# Side-chain swaps in a minibinder against an Aeromonadaceae chitinase

The target is a chitinase from Aeromonadaceae.

Target sequence: MLKRTLLVAAMLSCLQPAFADDDSAQTRALFLRGEMNNWEAPAAAKMTVQATDLLSVKTQLQASHGAYKFKIADEKWKSDTTYGQFDPTSKVESGKPVVVKAGYQWGDMKFTPAADGSYTFTLDRRDPAKVIVTVSKD

Starting binder sequence: SLYTPELDRAMRAAAARMTERQLRRFMSAFRRLVELVALLDEEIGAELFFLHQKFGNYFDQARRRAAQ

Predicted structure:
């Protein structure tokens, strides 16, 4: 009785660290990566969870730059969390939703700010069949 | 990691010397390399993808400076 109880407890204890591993597409940290930050993943570009599968981040953009190429991706550019432009005929415009897909790493999105200031980039994954990016001026 | 300060300096210098035609040809070949490597090792493929993105950005920066 006691030896079997300890063995089961030991096996369950070994499994718990594996369940603490948080590196799934739904829980992995995502970043705004693009020309605004030399395609890096700085802490300021980390997207904040607003609701389950709804993420956003604010960044400063300058109109004098012209179009900013960007993607939304994790730090390691994993294919299941690298979101690129799915429909090449769609343009990212202020307040206009654009459909994106994971694994479309060669499809840069482009956004041209009309004015200097803070912009909110939103990734909406609440419908897994239709992932949406929206950019809006704050 | 394949990304180093030495490689970064070399990429910036190379991007500043390239024409648009040279860049287009190089980046096309580089993309094929990224795609092939990613089939063999996803992590190394992702590192090369990152370098591909940075190199294109350095070229665009150099062109903006030259147009002033």
């Amino acid at each position: 009785m006691l030896k079997r109880t300890l063995l089961v407890a030991a096996m369950l204890s070994c499994l718990q660290p594996a369940f603490a591993d948080d590196d799934s597409a739904q829980t992995r940290a995502l970043f705004l990566r693009g020309e605004m930050n030399n395609w890096e993943a700085p802490a300021a570009a980390k997207m904040t969870v607003q609701a389950t599968d709804l993420l956003s981040v604010k960044t400063q953009l300058q109109a004098s730059h012209g179009a900013y190429k960007f993607k939304i991706a994790d730090e390691k550019w994993k294919s299941d969390t690298t979101y690129g432009q799915f429909d090449p005929t769609s343009k990212v415009e202020s307040g206009k939703p654009v459909v994106v897909k994971a694994g479309y790493q060669w499809g840069d999105m482009k956004f041209t700010p009309a004015a200097d200031g803070s912009y909110t980039f939103t990734l909406d994954r609440r419908d897994p069949a239709k992932v949406i990016v929206t950019v809006s001026k704050d | 990691s394949l990304y180093t300060p030495e490689l970064d300096r070399a990429m910036r210098a190379a991007a500043a010397r390239m024409t648009e035609r040279q860049l287009r040809r190089f980046m096309s070949a580089f993309r094929r390399l990224v795609e092939l490597v990613a089939l063999l090792d996803e992590e190394i493929g992702a590192e090369l993808f990152f370098l591909h993105q940075k190199f294109g950005n350095y070229f665009d920066q150099a062109r903006r400076r030259a147009a002033q």

All structures here are computed, and every effect on binding is a prediction drawn from them, not a measurement.

## R31P

R31P is predicted to diminish binding sharply relative to the starting design, the first parent. Binder R31, in helix 2, rests against target W106, whereas the variant has no reliable placement on the target. Proline probably disturbs the helix as well as removing that contact.

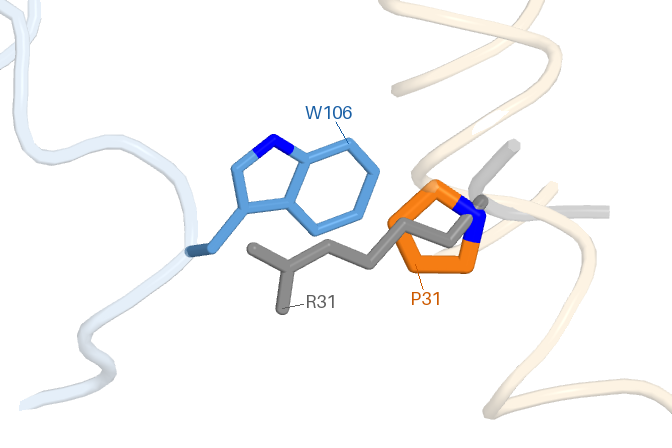
R31P overlaid on the parent's pose beside target W106, with the old side chain gray, the new one orange and the target blue. Throughout, dashed lines are the polar contacts of just the one model drawn; the description keeps to bonds found in a majority of the models.

## F50R+N57Q

With F50R+N57Q, predicted affinity decreases greatly. In the parent's helix 3, F50 lies against target W39, E40 and W77, while N57 touches target E35 and W39 and hydrogen-bonds to target N38. The variant's binding mode is uncertain, and neither swap can be blamed alone.

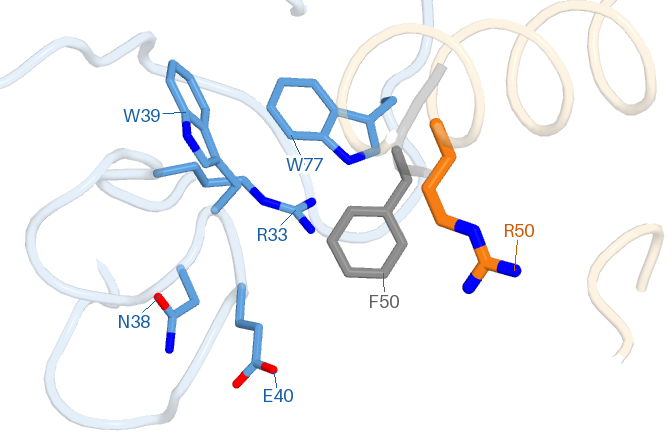
F50R with target R33, N38, W39, E40 and W77.

## A46E+F49W

The modelled interface deteriorates severely with A46E+F49W. Binder A46 grazes target K76 and W77, and binder F49 nestles among target K71, W77, Q105 and W106. Both swaps add bulk to helix 3, so crowding may be why no convincing complex emerges.

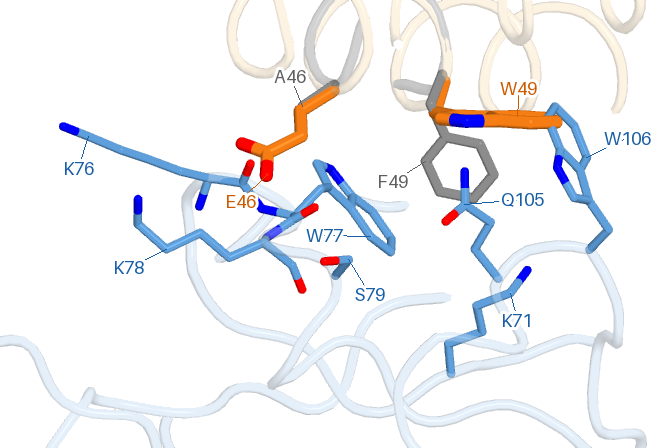
A46E+F49W on the parent's pose, with target K71, K76, W77, K78, S79, Q105 and W106.

## F50I+K54V

F50I+K54V brings a large decrease in predicted affinity. Valine cannot keep the salt bridge from binder K54 to target E40, and both new residues are beta-branched, a shape that helices tend to disfavor. Either effect could contribute to the variant's ill-defined position.

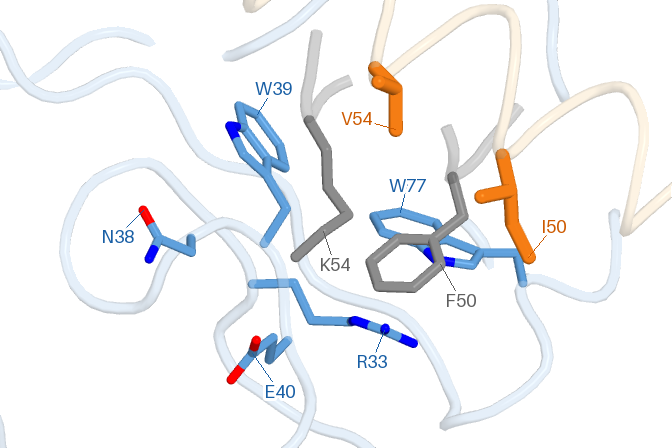
F50I+K54V with target R33, N38, W39, E40 and W77.

## F50A+N57R

F50A+N57R is also predicted to diminish binding greatly. Alanine removes the binder's ring next to target W39 and W77, while arginine replaces the compact amide that bonds to target N38. The longer side chain may fit poorly, but there is no dependable pose to confirm this.

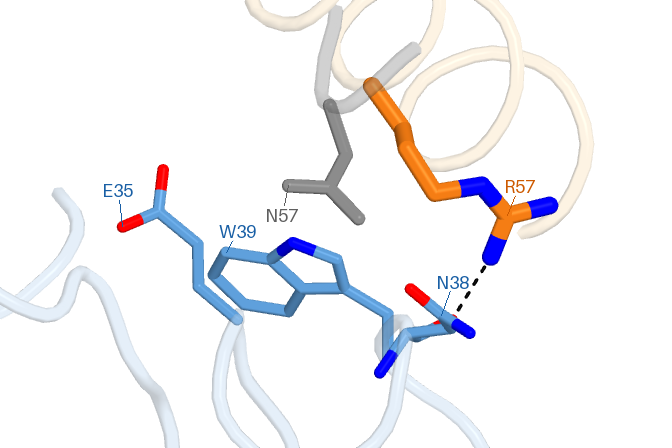
N57R with target E35, N38 and W39.

## H52L+K54H

Predicted affinity decreases steeply for H52L+K54H. Binder H52 leans on target W106, a contact leucine may not reproduce. At binder position 54, the shorter, mostly neutral histidine is probably a poor partner for target E40. The variant cannot be placed with confidence, and the starting design remains the parent.

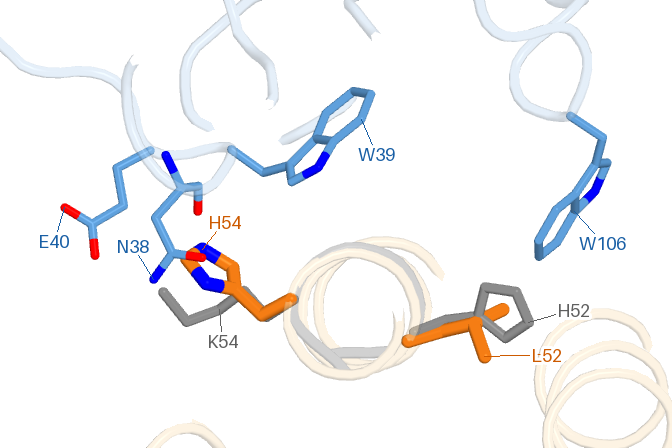
H52L+K54H on the parent's pose, with target N38, W39, E40 and W106.

## I44R

I44R is predicted to boost binding. Neither isoleucine nor arginine at this helix 3 position touches the target consistently, so the contacts do not explain the gain. The variant becomes the parent.

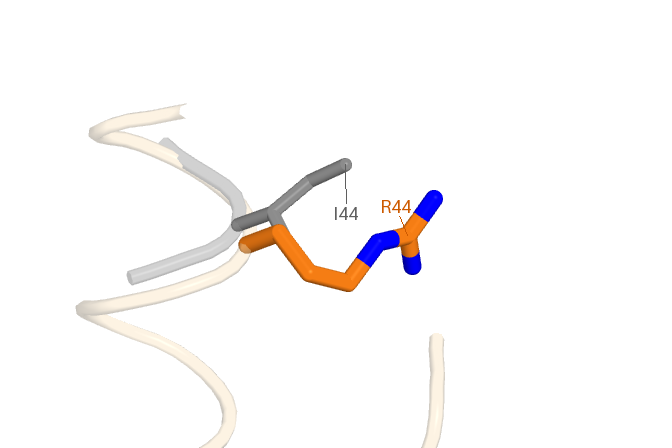
I44R, with no target residue near enough to draw.

## F49Y+Y58R

With F49Y+Y58R, the modelled interface deteriorates badly. Binder Y49 hydrogen-bonds to target K71 and still meets W77, but trades target Q105 and W106 for T82 and Y104. Binder R58 loses the packing and hydrogen bond that tyrosine made with target N38.

The binder also shifts: its R31, V34 and E35 lose contacts with target W106, while its V34 and A38 settle against target Y104. The new contacts apparently do not make up for the old ones.

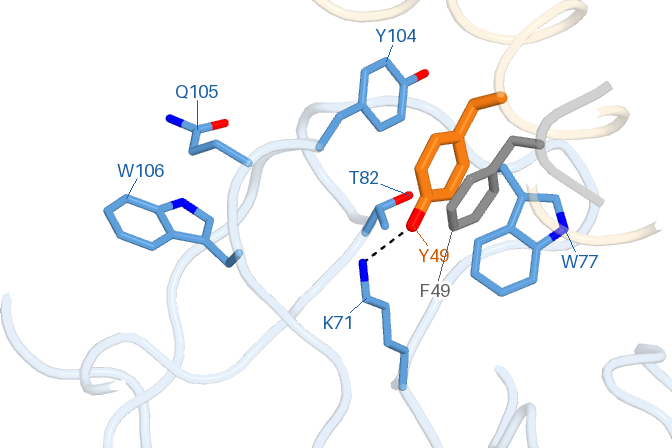
F49Y with target K71, W77, T82, Y104, Q105 and W106.

## F49E+Q53V

F49E+Q53V decreases predicted affinity by a wide margin. In the parent, Q53 lies on target W39 and hydrogen-bonds to both its backbone and target D108. Valine's side chain cannot make these bonds, and glutamate puts a charge where binder F49 met the target's tryptophans. Either could account for the lack of a trustworthy pose.

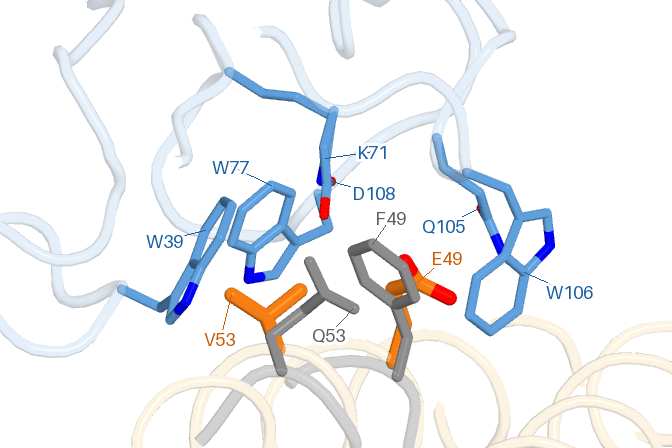
F49E+Q53V on the parent's pose, with target W39, K71, W77, Q105, W106 and D108.

## Q53E

Q53E alone is predicted to diminish binding drastically. Glutamate keeps roughly the shape of binder Q53, but loses its hydrogen-bond donor and brings a negative charge toward target D108. The variant's placement is unresolved, suggesting that the amide matters here beyond its size.

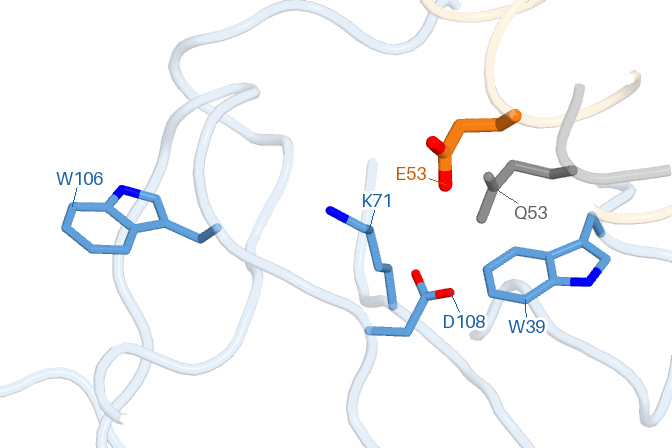
Q53E with target W39, K71, W106 and D108.

## A46W+Q53V

The modelled interface deteriorates greatly under A46W+Q53V. Valine again removes the binder amide that links target W39 and D108, and tryptophan may be too large beside target K76 and W77. No clear binding mode appears, and the effects of the swaps cannot be separated.

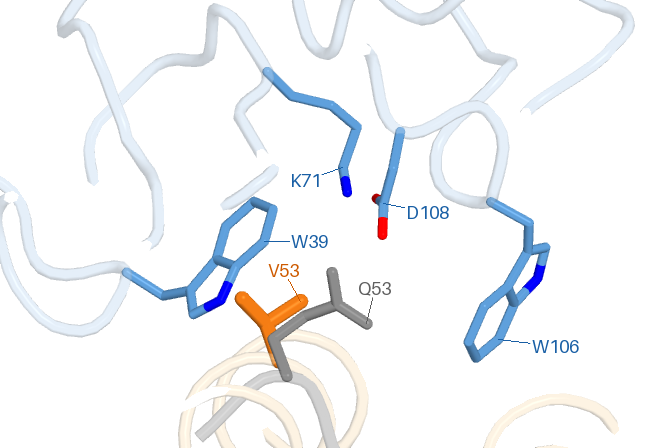
Q53V on the parent's pose, with target W39, K71, W106 and D108.

## V34M+K54Y

For V34M+K54Y, predicted affinity decreases sharply. Binder V34 sits against target W106, while binder K54 pairs with target E40 and bonds to the backbone of target N38. The new contacts are uncertain. Like K54V and K54H, K54Y gives up a positive charge, a plausible shared cause, though each comes with another swap.

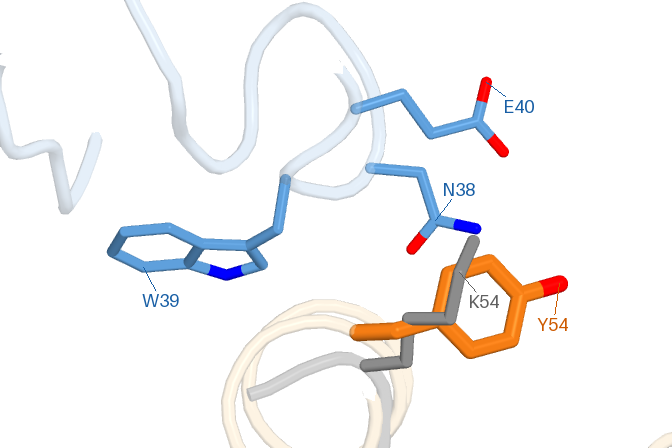
K54Y on the parent's pose, with target N38, W39 and E40.

## A46G+D60S

Predicted affinity increases with A46G+D60S. Binder D60 forms a salt bridge with target K69 but also sits near the negative target E35. Serine gives up the bridge and only brushes that glutamate, which may relieve repulsion.

Binder G46, like alanine, skims target K76 and W77. Nearby, binder E42 gains a hydrogen bond to the backbone of target S79, and binder E43 a salt bridge with target K76. Either swap could be responsible, and both join I44R in the new parent.

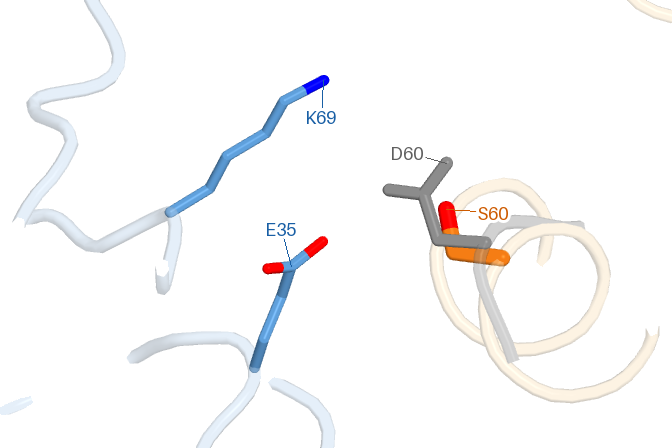
D60S with target E35 and K69.

## R44I+F50G

With R44I+F50G, the modelled interface improves. Binder position 44 returns to isoleucine, still without a lasting target contact. The parent's F50 rests on target W39 and E40, whereas glycine only grazes target W77.

Lost packing does not explain a gain, although removing the ring might let helix 3 sit more comfortably. F50 is evidently dispensable in this background, so the earlier losses involving it may stem from the accompanying swaps. This variant becomes the parent.

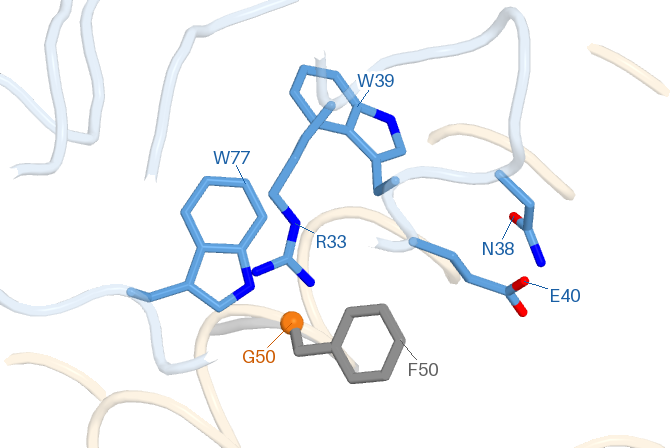
F50G with target R33, N38, W39, E40 and W77.

## F49W

F49W by itself is predicted to diminish binding greatly. The larger ring keeps target W77 but exchanges target K71, Q105 and W106 for Y104. The binder moves, its helix 2 loses contacts with target W106, and its E42 approaches the like-charged target D80. Tryptophan seems too bulky for the original arrangement.

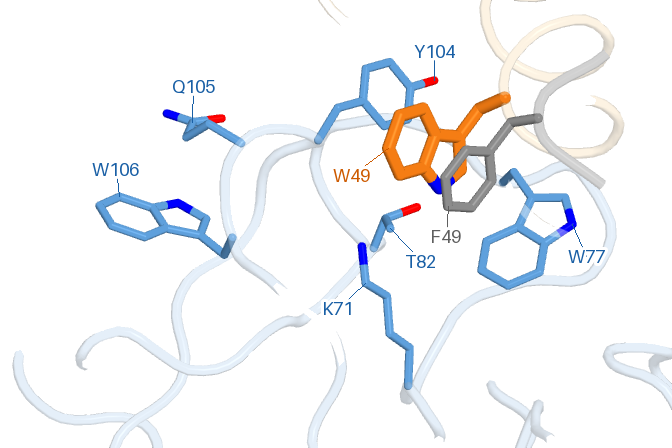
F49W with target K71, W77, T82, Y104, Q105 and W106.

## F49K

A large decrease in predicted affinity follows F49K. The lysine touches target W77 and Y104 but places its positive charge near target K71. Binder R31, V34 and E35 again lose contacts with target W106, suggesting that phenylalanine helps hold that neighboring cluster together.

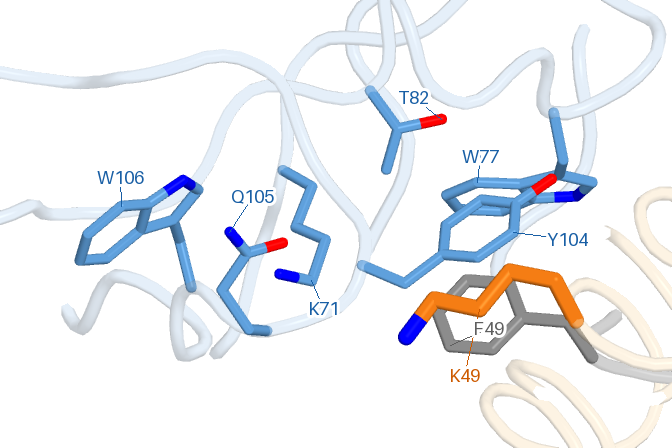
F49K with target K71, W77, T82, Y104, Q105 and W106.

## R31M+R64N

The modelled interface deteriorates with R31M+R64N. Binder M31 and V34 meet target Y104 instead of W106, and binder E35 loses its hold on that tryptophan. In helix 3, N64 lacks arginine's packing and hydrogen bond with target H65, probably because it is too short. Either swap may contribute, and the parent is kept.

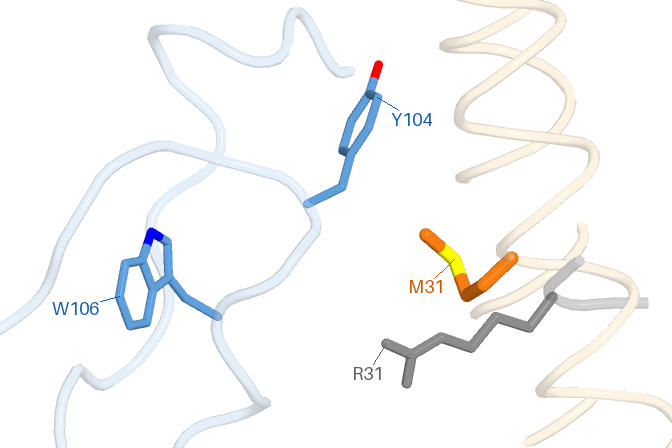
R31M with target Y104 and W106.

## The resulting design

The best design carries A46G+F50G+D60S, with I44R adopted and later reversed. It is predicted to bind far better than the start, and its interface is modelled with confidence.

Final binder sequence: SLYTPELDRAMRAAAARMTERQLRRFMSAFRRLVELVALLDEEIGGELFGLHQKFGNYFSQARRRAAQ

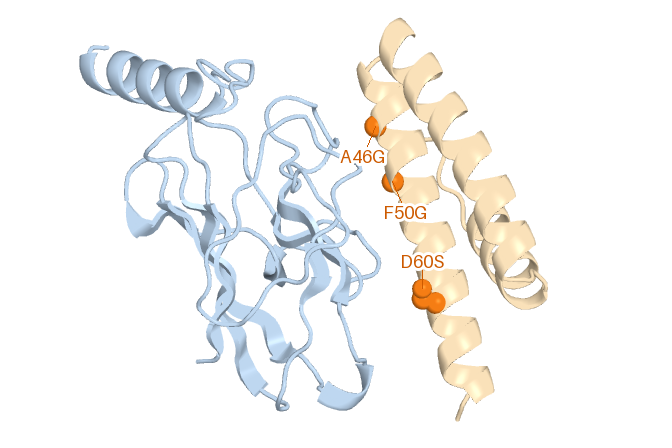
The whole final complex, with the target pale blue, the binder pale orange and side chains that differ from the start as orange spheres.

## What this target wants from a binder

The predictions favor phenylalanine at binder position 49, set among target K71, W77, Q105 and W106. Tryptophan and lysine each fare much worse there, as do pairs containing tyrosine or glutamate. Binder R31, V34, E35 and H52 complete the packing around target W106. Proline at binder position 31 is best avoided, as are swaps that trade target W106 for Y104.

Along helix 3, the models favor a neutral amide at binder position 53 to link target W39 and D108. Less directly, paired swaps support keeping the binder's positive K54 for target E40, its hydrogen-bonding N57 and Y58 for target N38, and its long R64 for target H65.

Elsewhere the predictions favor small, uncharged residues: glycine at binder positions 46 and 50, and serine at 60 facing target E35. None of these is tested alone, so they are best treated as a set.